The target was the protein-export protein SecB from Burkholderiales: MSDDLTPVFQIQRVYLKDLSLEQPNSPAILTSQEQPSVDIQLGVGMEQVADGVVEVTVTATVTTKLQDKTVFLVEAKQAGIFEIRNLPEDQMGAVVGIACPQIVYPYLRGNVADVIQRAGFPPVHLAEINFQAMYEQQQAAAQ

The starting antibody Fv, with heavy (HC) and light (LC) chains each numbered sequentially: VH: EVKLVESGPELKKPGETVKISCKASGFTFTDYTINWVKQAPGKGLKWMGWILAIVGAPTYADDFKGRFAFSLETSASTAYLQINNLKNEDTATYFCARYEIVDFGMEYWGQGTTLTVSS VL: DIVMTQAPATLSVTPGDRVSLSCRASQSVKRFLYWYQQKSHESPRLLLKYVKELVSGIPSRFSGSGSGSDFTLTINSVEPEDVGMYYCQNGGFLSSTFGGGTKLEIK

This is the structural model for those sequences.
Amino acid sequence: MSDDLTPVFQIQRVYLKDLSLEQPNSPAILTSQEQPSVDIQLGVGMEQVADGVVEVTVTATVTTKLQDKTVFLVEAKQAGIFEIRNLPEDQMGAVVGIACPQIVYPYLRGNVADVIQRAGFPPVHLAEINFQAMYEQQQAAAQ
Amino acid sequence: EVKLVESGPELKKPGETVKISCKASGFTFTDYTINWVKQAPGKGLKWMGWILAIVGAPTYADDFKGRFAFSLETSASTAYLQINNLKNEDTATYFCARYEIVDFGMEYWGQGTTLTVSS
Amino acid sequence: DIVMTQAPATLSVTPGDRVSLSCRASQSVKRFLYWYQQKSHESPRLLLKYVKELVSGIPSRFSGSGSGSDFTLTINSVEPEDVGMYYCQNGGFLSSTFGGGTKLEIK
Repeated sequence: MSDDLTPVFQIQRVYLKDLSLEQPNSPAILTSQEQPSVDIQLGVGMEQVADGVVEVTVTATVTTKLQDKTVFLVEAKQAGIFEIRNLPEDQMGAVVGIACPQIVYPYLRGNVADVIQRAGFPPVHLAEINFQAMYEQQQAAAQ
Repeated sequence: EVKLVESGPELKKPGETVKISCKASGFTFTDYTINWVKQAPGKGLKWMGWILAIVGAPTYADDFKGRFAFSLETSASTAYLQINNLKNEDTATYFCARYEIVDFGMEYWGQGTTLTVSS
Repeated sequence: DIVMTQAPATLSVTPGDRVSLSCRASQSVKRFLYWYQQKSHESPRLLLKYVKELVSGIPSRFSGSGSGSDFTLTINSVEPEDVGMYYCQNGGFLSSTFGGGTKLEIK
């Protein structure tokens, strides 16, 4: 009898789950030649979709301001759907918290840069992220 | 037909940098992980971590978070191990090895690259 | 980190002997236990996956047993070509730990 307990990791889908752009102070703020400040927030979430199937989402929130006025606000959620079976129980968190967001993140970077260009601004290119460190920090905080 | 071919032996001094290559053939490079394993002279095997070939994203074992960097040249199906600020204890043979993302058995290995660090 | 302890450190045998190599983990690794052979001046060779699943091309004289934290590699009838180091490994995404090895010698 062959053992069907071989670990499985498959990318089922990568898709843009949510995208919003707001320019709440246009057109007046667009006449300024001052350079705005940029704030970037990133988050990783997960959701079980079915037995052995999870969705991992990486969210970027990019806010640009002139002093205290928002120039633009972009929020993007890039999701991946993964089939993950028969791997070590104590390793599931790391696979979902590290490998999955690593796979999803390049798509998010592209979508954020693209939508900012469509908004009429130079693209903002999200930096590379150490998802291993991010995961390990989260695990330490939950203790 | 699956092959991992590593670069040749290296002789270095403390403080220098080395970059070891691992060229893959006979499989779809982006479907797998490339793992790095250290073996000091007369010692056992020590897993250093891996790089996810589809996106070039590394994961490091605790003892190798620092001076060690994994990278890829996907167009050449080649993985790299770079060691910065070399120390005498970096003297070892370095192997690359392959498995699927969650299949942790290393069935295919490079021939090893011997690194000697001496003053 | 999980510590993998192998015993004995050295095993001297006669061809044809049945031998057993021990691997003990400091905590349960369940079925994620792998065995490797490394001959002198060679790369490691994967012998067994998941405690007991023989890898394609490995002779049937090799077998694995155990569960949880205690594992055994058995060579049913040792051949001269079996000389070398044997390592057990706990496989994991962030932590993959090898044992210290058992040296197999022919008398």

All structures and binding changes were predicted by computer, not measured at the bench.

## Trial 1: HC 55, HC 104 and LC 50

Arginine went in place of HC Val55, serine in place of HC Phe104 and glycine in place of LC Tyr50. The valine had touched SecB Gln102 and the tyrosine SecB Pro7; the phenylalanine had no regular partner. For predicted binding, the combination was very harmful. The antibody could no longer be placed reliably, and no single mutation could be blamed.

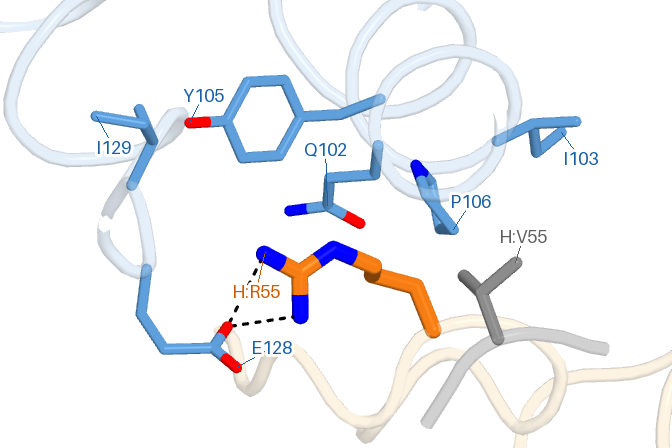
Arginine (orange) in place of HC Val55 (gray), with SecB residues including Gln102 and Ile103 in blue. Throughout, dashed lines are the polar contacts of just the one model drawn; only those that persist from model to model count as bonds in the text.

## Trial 2: HC 55 and LC 91

Aspartate went in place of HC Val55, beside SecB Gln102, and tryptophan in place of LC Gly91, which had no lasting contact. In this binder, the pair sharply reduced predicted binding. The docking became uncertain, perhaps from burying a charge or crowding a loop.

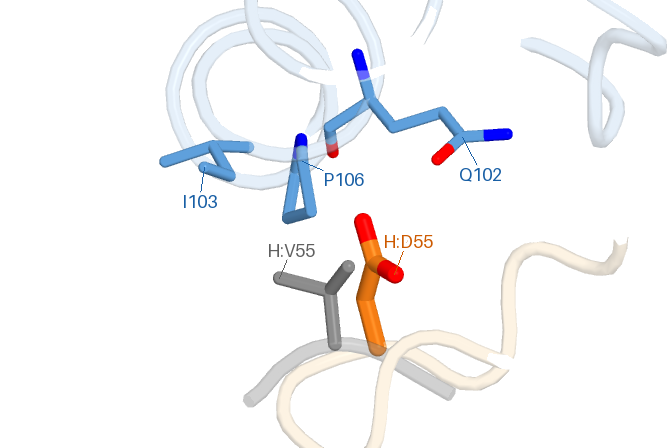
Aspartate in place of HC Val55, overlaid on the baseline pose near SecB Gln102, Ile103 and Pro106.

## Trial 3: LC 94

Asparagine went in place of LC Leu94, which had nestled among SecB's helical residues Ala94, Ile98, Gln132 and Tyr135. Introduced alone, it was a setback for predicted binding. No dependable complex emerged, suggesting that this baseline relied on the leucine's hydrophobic packing.

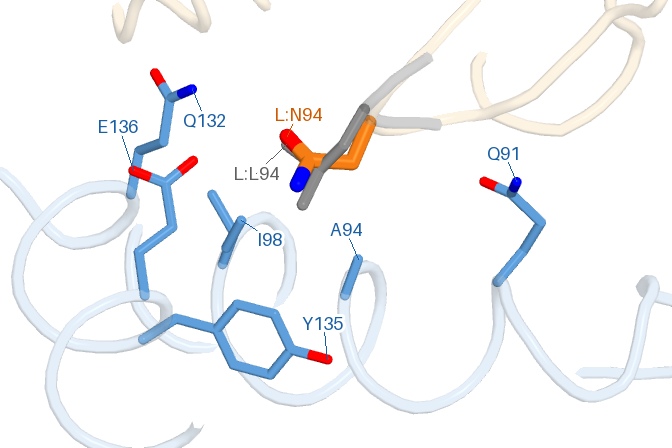
Asparagine in place of LC Leu94, near SecB Ile98 and Tyr135.

## Trial 4: LC 31 and 32

Phenylalanine went in place of LC Arg31, which had hydrogen-bonded to the backbone of SecB Leu5 and Asn86, and leucine in place of LC Phe32, which had covered SecB Pro7, Leu87 and Pro88. For modelled binding, the pair was beneficial and entered the baseline. LC Phe31 lay against both prolines, and LC Leu32 against SecB Pro88 and Gln91. Aromatic rings pack well on proline, a plausible explanation, although neither mutation was tested alone.

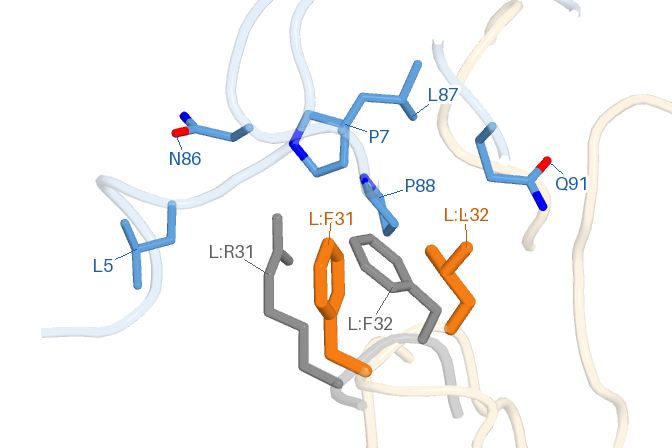
Phenylalanine in place of LC Arg31 and leucine in place of LC Phe32, near SecB Pro7 and Pro88.

## Trial 5: HC 59, LC 31 and LC 94

This trial put isoleucine in place of HC Thr59, threonine in place of LC Phe31 and aspartate in place of LC Leu94. On SecB, the old residues had met Gln132, the two prolines and the Ile98 patch, respectively. Together, the mutations reduced predicted binding. The isoleucine reached SecB Ile98 as well as Gln132, but the threonine lost the prolines and the aspartate sat near SecB Glu136, which probably repelled it.

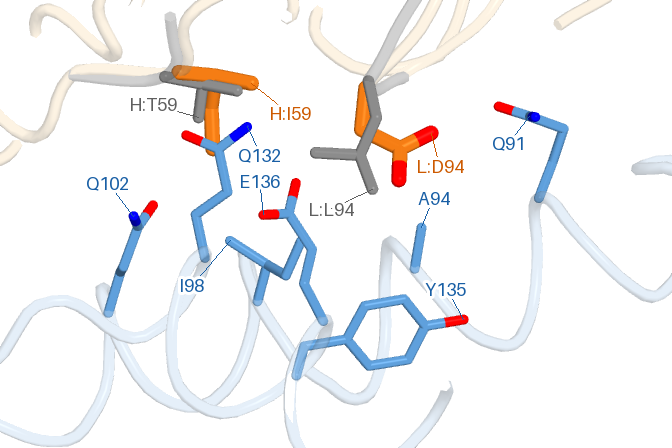
Aspartate in place of LC Leu94 and isoleucine in place of HC Thr59, near SecB Gln132 and Glu136.

## Trial 6: LC 32 and 94

Histidine went in place of LC Leu32, which had touched SecB Pro88 and Gln91, and asparagine in place of LC Leu94, on the target's Ile98 patch. The pair was a severe setback for computed binding. The antibody's position was unresolved, possibly because two hydrophobic contacts turned polar at once.

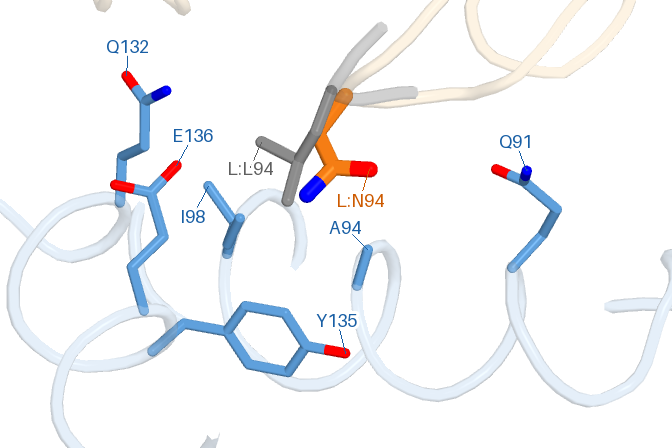
Asparagine in place of LC Leu94, near SecB Ala94 and Ile98.

## Trial 7: HC 59

Isoleucine in place of HC Thr59, which had rested on SecB Gln132, was now tried alone. For predicted binding it was beneficial, and it was kept. Its partner was unchanged, so the contacts did not explain the gain, though a larger nonpolar side chain may have fitted the glutamine's methylenes better.

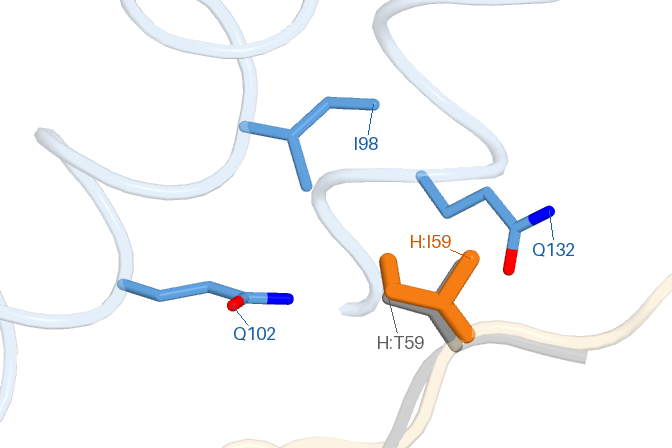
Isoleucine in place of HC Thr59, near SecB Ile98 and Gln132.

## Trial 8: LC 53 and 94

Glutamine went in place of LC Glu53, which had grazed SecB Met1, and asparagine in place of LC Leu94, on the target's Ile98 patch. In this binder, they lowered predicted binding. HC Ile59 picked up SecB Ile98, but the asparagine only skimmed the patch, the likely source of the loss.

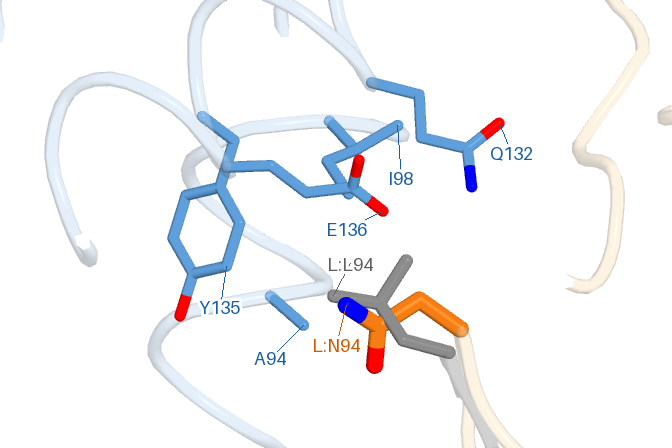
Asparagine in place of LC Leu94, near SecB Tyr135 and Glu136.

## Trial 9: LC 32

Isoleucine went in place of LC Leu32, the neighbour of SecB Pro88 and Gln91. Introduced into the baseline, it was a major setback for predicted binding. It held only the proline, and LC Phe31 lost SecB Pro7. Since the two residues are isomers, shape probably mattered: branching next to the backbone may have displaced the loop.

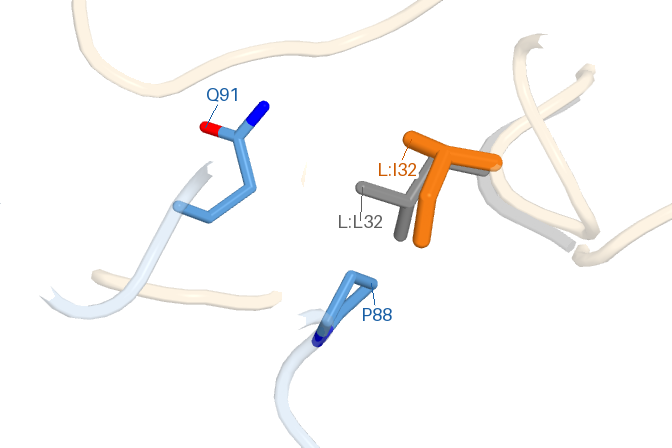
Isoleucine in place of LC Leu32, near SecB Pro88 and Gln91.

## Trial 10: LC 53

Glutamine in place of LC Glu53, which had brushed SecB Met1, was tested separately. For predicted binding it was essentially inconsequential, and the baseline stood. A hydrogen bond to SecB Asp3 appeared, but such bonds near a chain terminus may gain little over bonds to water.

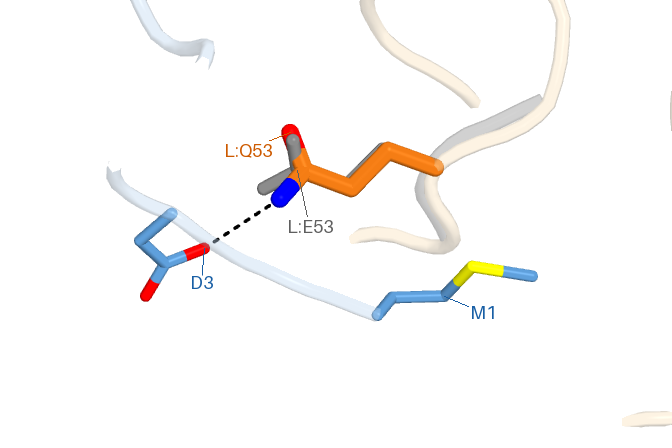
Glutamine in place of LC Glu53, near SecB Met1 and Asp3.

## Trial 11: HC 52, HC 99 and LC 32

Glycine went in place of HC Leu52, which had touched SecB Ile103; serine in place of HC Tyr99, which had no consistent contact; and phenylalanine in place of LC Leu32, beside SecB Pro88 and Gln91. The trio boosted predicted binding and was carried forward. The restored ring spanned SecB Pro7, Leu87, Pro88 and Gln91, while LC Phe31 gave up that second proline. Neither new HC residue engaged the target, but HC Val55 gained SecB Ala99. Broader aromatic packing or extra room to settle could have been responsible.

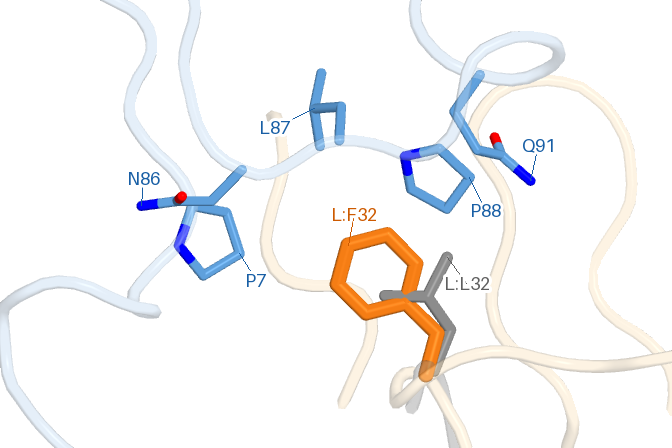
Phenylalanine in place of LC Leu32, near SecB Pro7, Leu87 and Pro88.

## Trial 12: LC 29 and 94

Glycine went in place of LC Val29, which had no stable target contact, and asparagine in place of LC Leu94, on SecB's Ile98 patch. Introduced here, the pair was an improvement for predicted binding and joined the baseline. The asparagine packed against SecB Ile98 and hydrogen-bonded to its Glu136. SecB Gln91 traded LC Phe32 for HC Phe104, and LC Lys30 lost SecB Pro88. Given the asparagine's earlier showings, it probably depended on the glycine or the previous trial's mutations to position its amide.

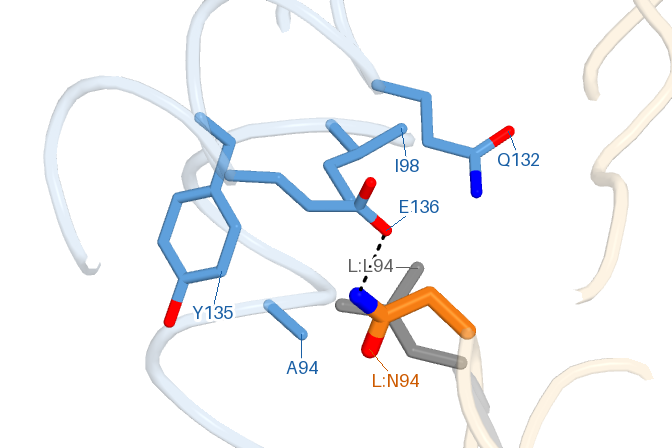
Asparagine in place of LC Leu94, near SecB Ile98 and Glu136.

## Trial 13: LC 91

Aspartate went in place of LC Gly91, which had just reached SecB Gln91. For modelled binding, this was harmful. That contact stayed marginal and LC Phe32 lost SecB Leu87, suggesting that the added side chain disturbed nearby packing.

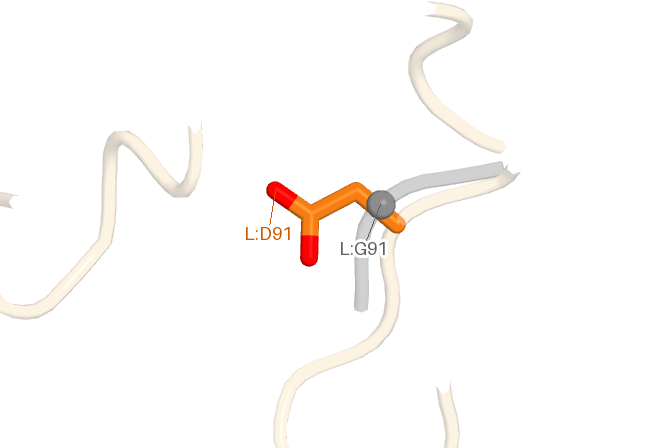
Aspartate in place of LC Gly91, with no SecB residue near enough to draw.

## Trial 14: HC 55, 102 and 104

This trial put leucine in place of HC Val55, tyrosine in place of HC Val102 and tryptophan in place of HC Phe104. On SecB, the first had met Ala99 and Gln102; the second Pro7, Val8, Phe9 and Leu87; and the third Gln91. The mutations greatly reduced predicted binding. The leucine made a backbone hydrogen bond with SecB Gln102, which HC Ala57 no longer touched. The tryptophan added SecB Pro88, but the tyrosine retained only SecB Phe9. The larger side chains probably overfilled a snug interface.

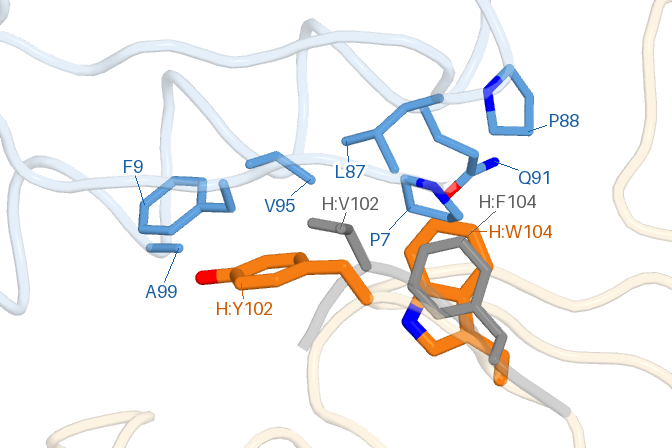
Tyrosine in place of HC Val102 and tryptophan in place of HC Phe104, near SecB Phe9 and Gln91.

## Trial 15: HC 54 and LC 91

Leucine went in place of HC Ile54, which had grazed SecB Ile11 and Ile103, and asparagine in place of LC Gly91, at the edge of SecB Gln91. Together they were a setback for predicted binding. The leucine packed against SecB Phe9 and Ile11, but the asparagine found no partner and HC Phe104 lost SecB Gln91. Replacing the glycine may again have been the problem.

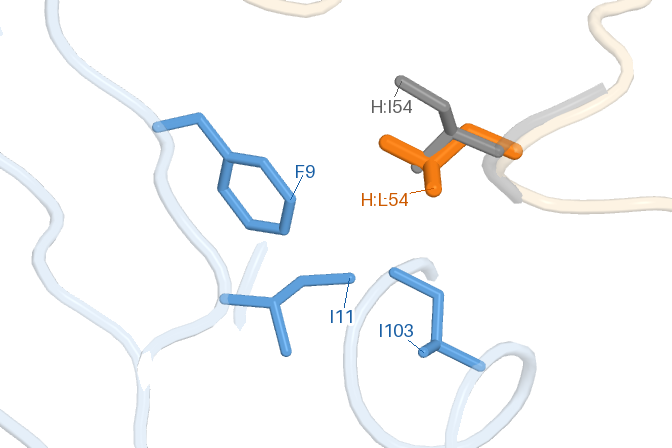
Leucine in place of HC Ile54, near SecB Phe9 and Ile11.

## Trial 16: HC 54

Valine went in place of HC Ile54, which had lightly touched SecB Ile11 and Ile103. For predicted binding it made little difference, and it was not kept. The valine met SecB Ile103 and LC Tyr50 gained SecB Leu5, contacts that apparently added little.

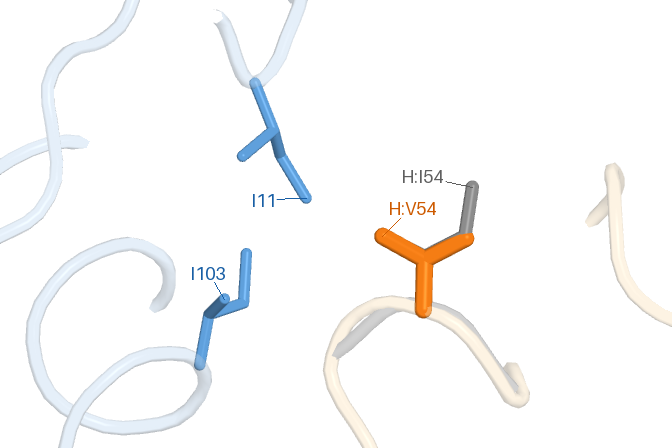
Valine in place of HC Ile54, near SecB Ile11 and Ile103.

## What the predictions favored

The best design came from trial 12 and was predicted to bind far better than the start. It carried HC Gly52, Ile59 and Ser99, with LC Gly29, Phe31 and Asn94: VH: EVKLVESGPELKKPGETVKISCKASGFTFTDYTINWVKQAPGKGLKWMGWIGAIVGAPIYADDFKGRFAFSLETSASTAYLQINNLKNEDTATYFCARSEIVDFGMEYWGQGTTLTVSS VL: DIVMTQAPATLSVTPGDRVSLSCRASQSGKFFLYWYQQKSHESPRLLLKYVKELVSGIPSRFSGSGSGSDFTLTINSVEPEDVGMYYCQNGGFNSSTFGGGTKLEIK

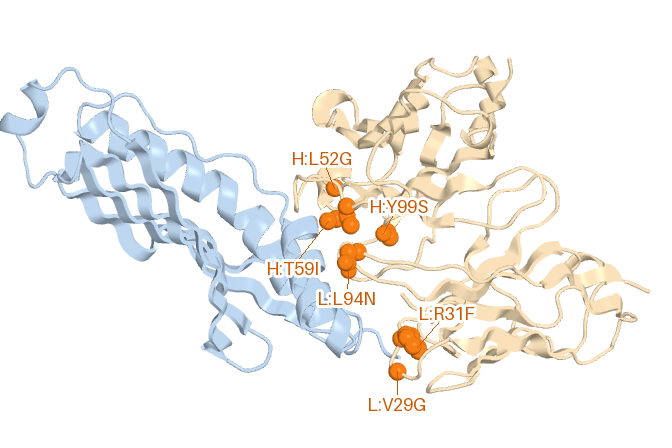
The final complex, with SecB pale blue, the antibody pale orange and the mutated side chains as orange spheres.

The predictions favored closely fitted, largely nonpolar packing on two SecB surfaces. The strand and loop residues around Pro7, Phe9, Leu87 and Pro88 took aromatic rings at LC 32 and 50, and aliphatic side chains at HC 101 and 102. The helices took LC Phe93, never varied, along with compact HC Val55 and Ala57, HC Phe104, and HC Ile59, the only mutation to help on its own. SecB Glu136 formed a salt bridge with HC Lys65 and a hydrogen bond with LC Asn94, although leucine had suited LC 94 better in earlier baselines.

The predictions disfavored isoleucine at LC 32 and every replacement tried for LC Gly91. Less certainly, because these came in combinations, they also argued against charge at HC 55, an acid at LC 94, and added bulk across HC 55, 102 and 104.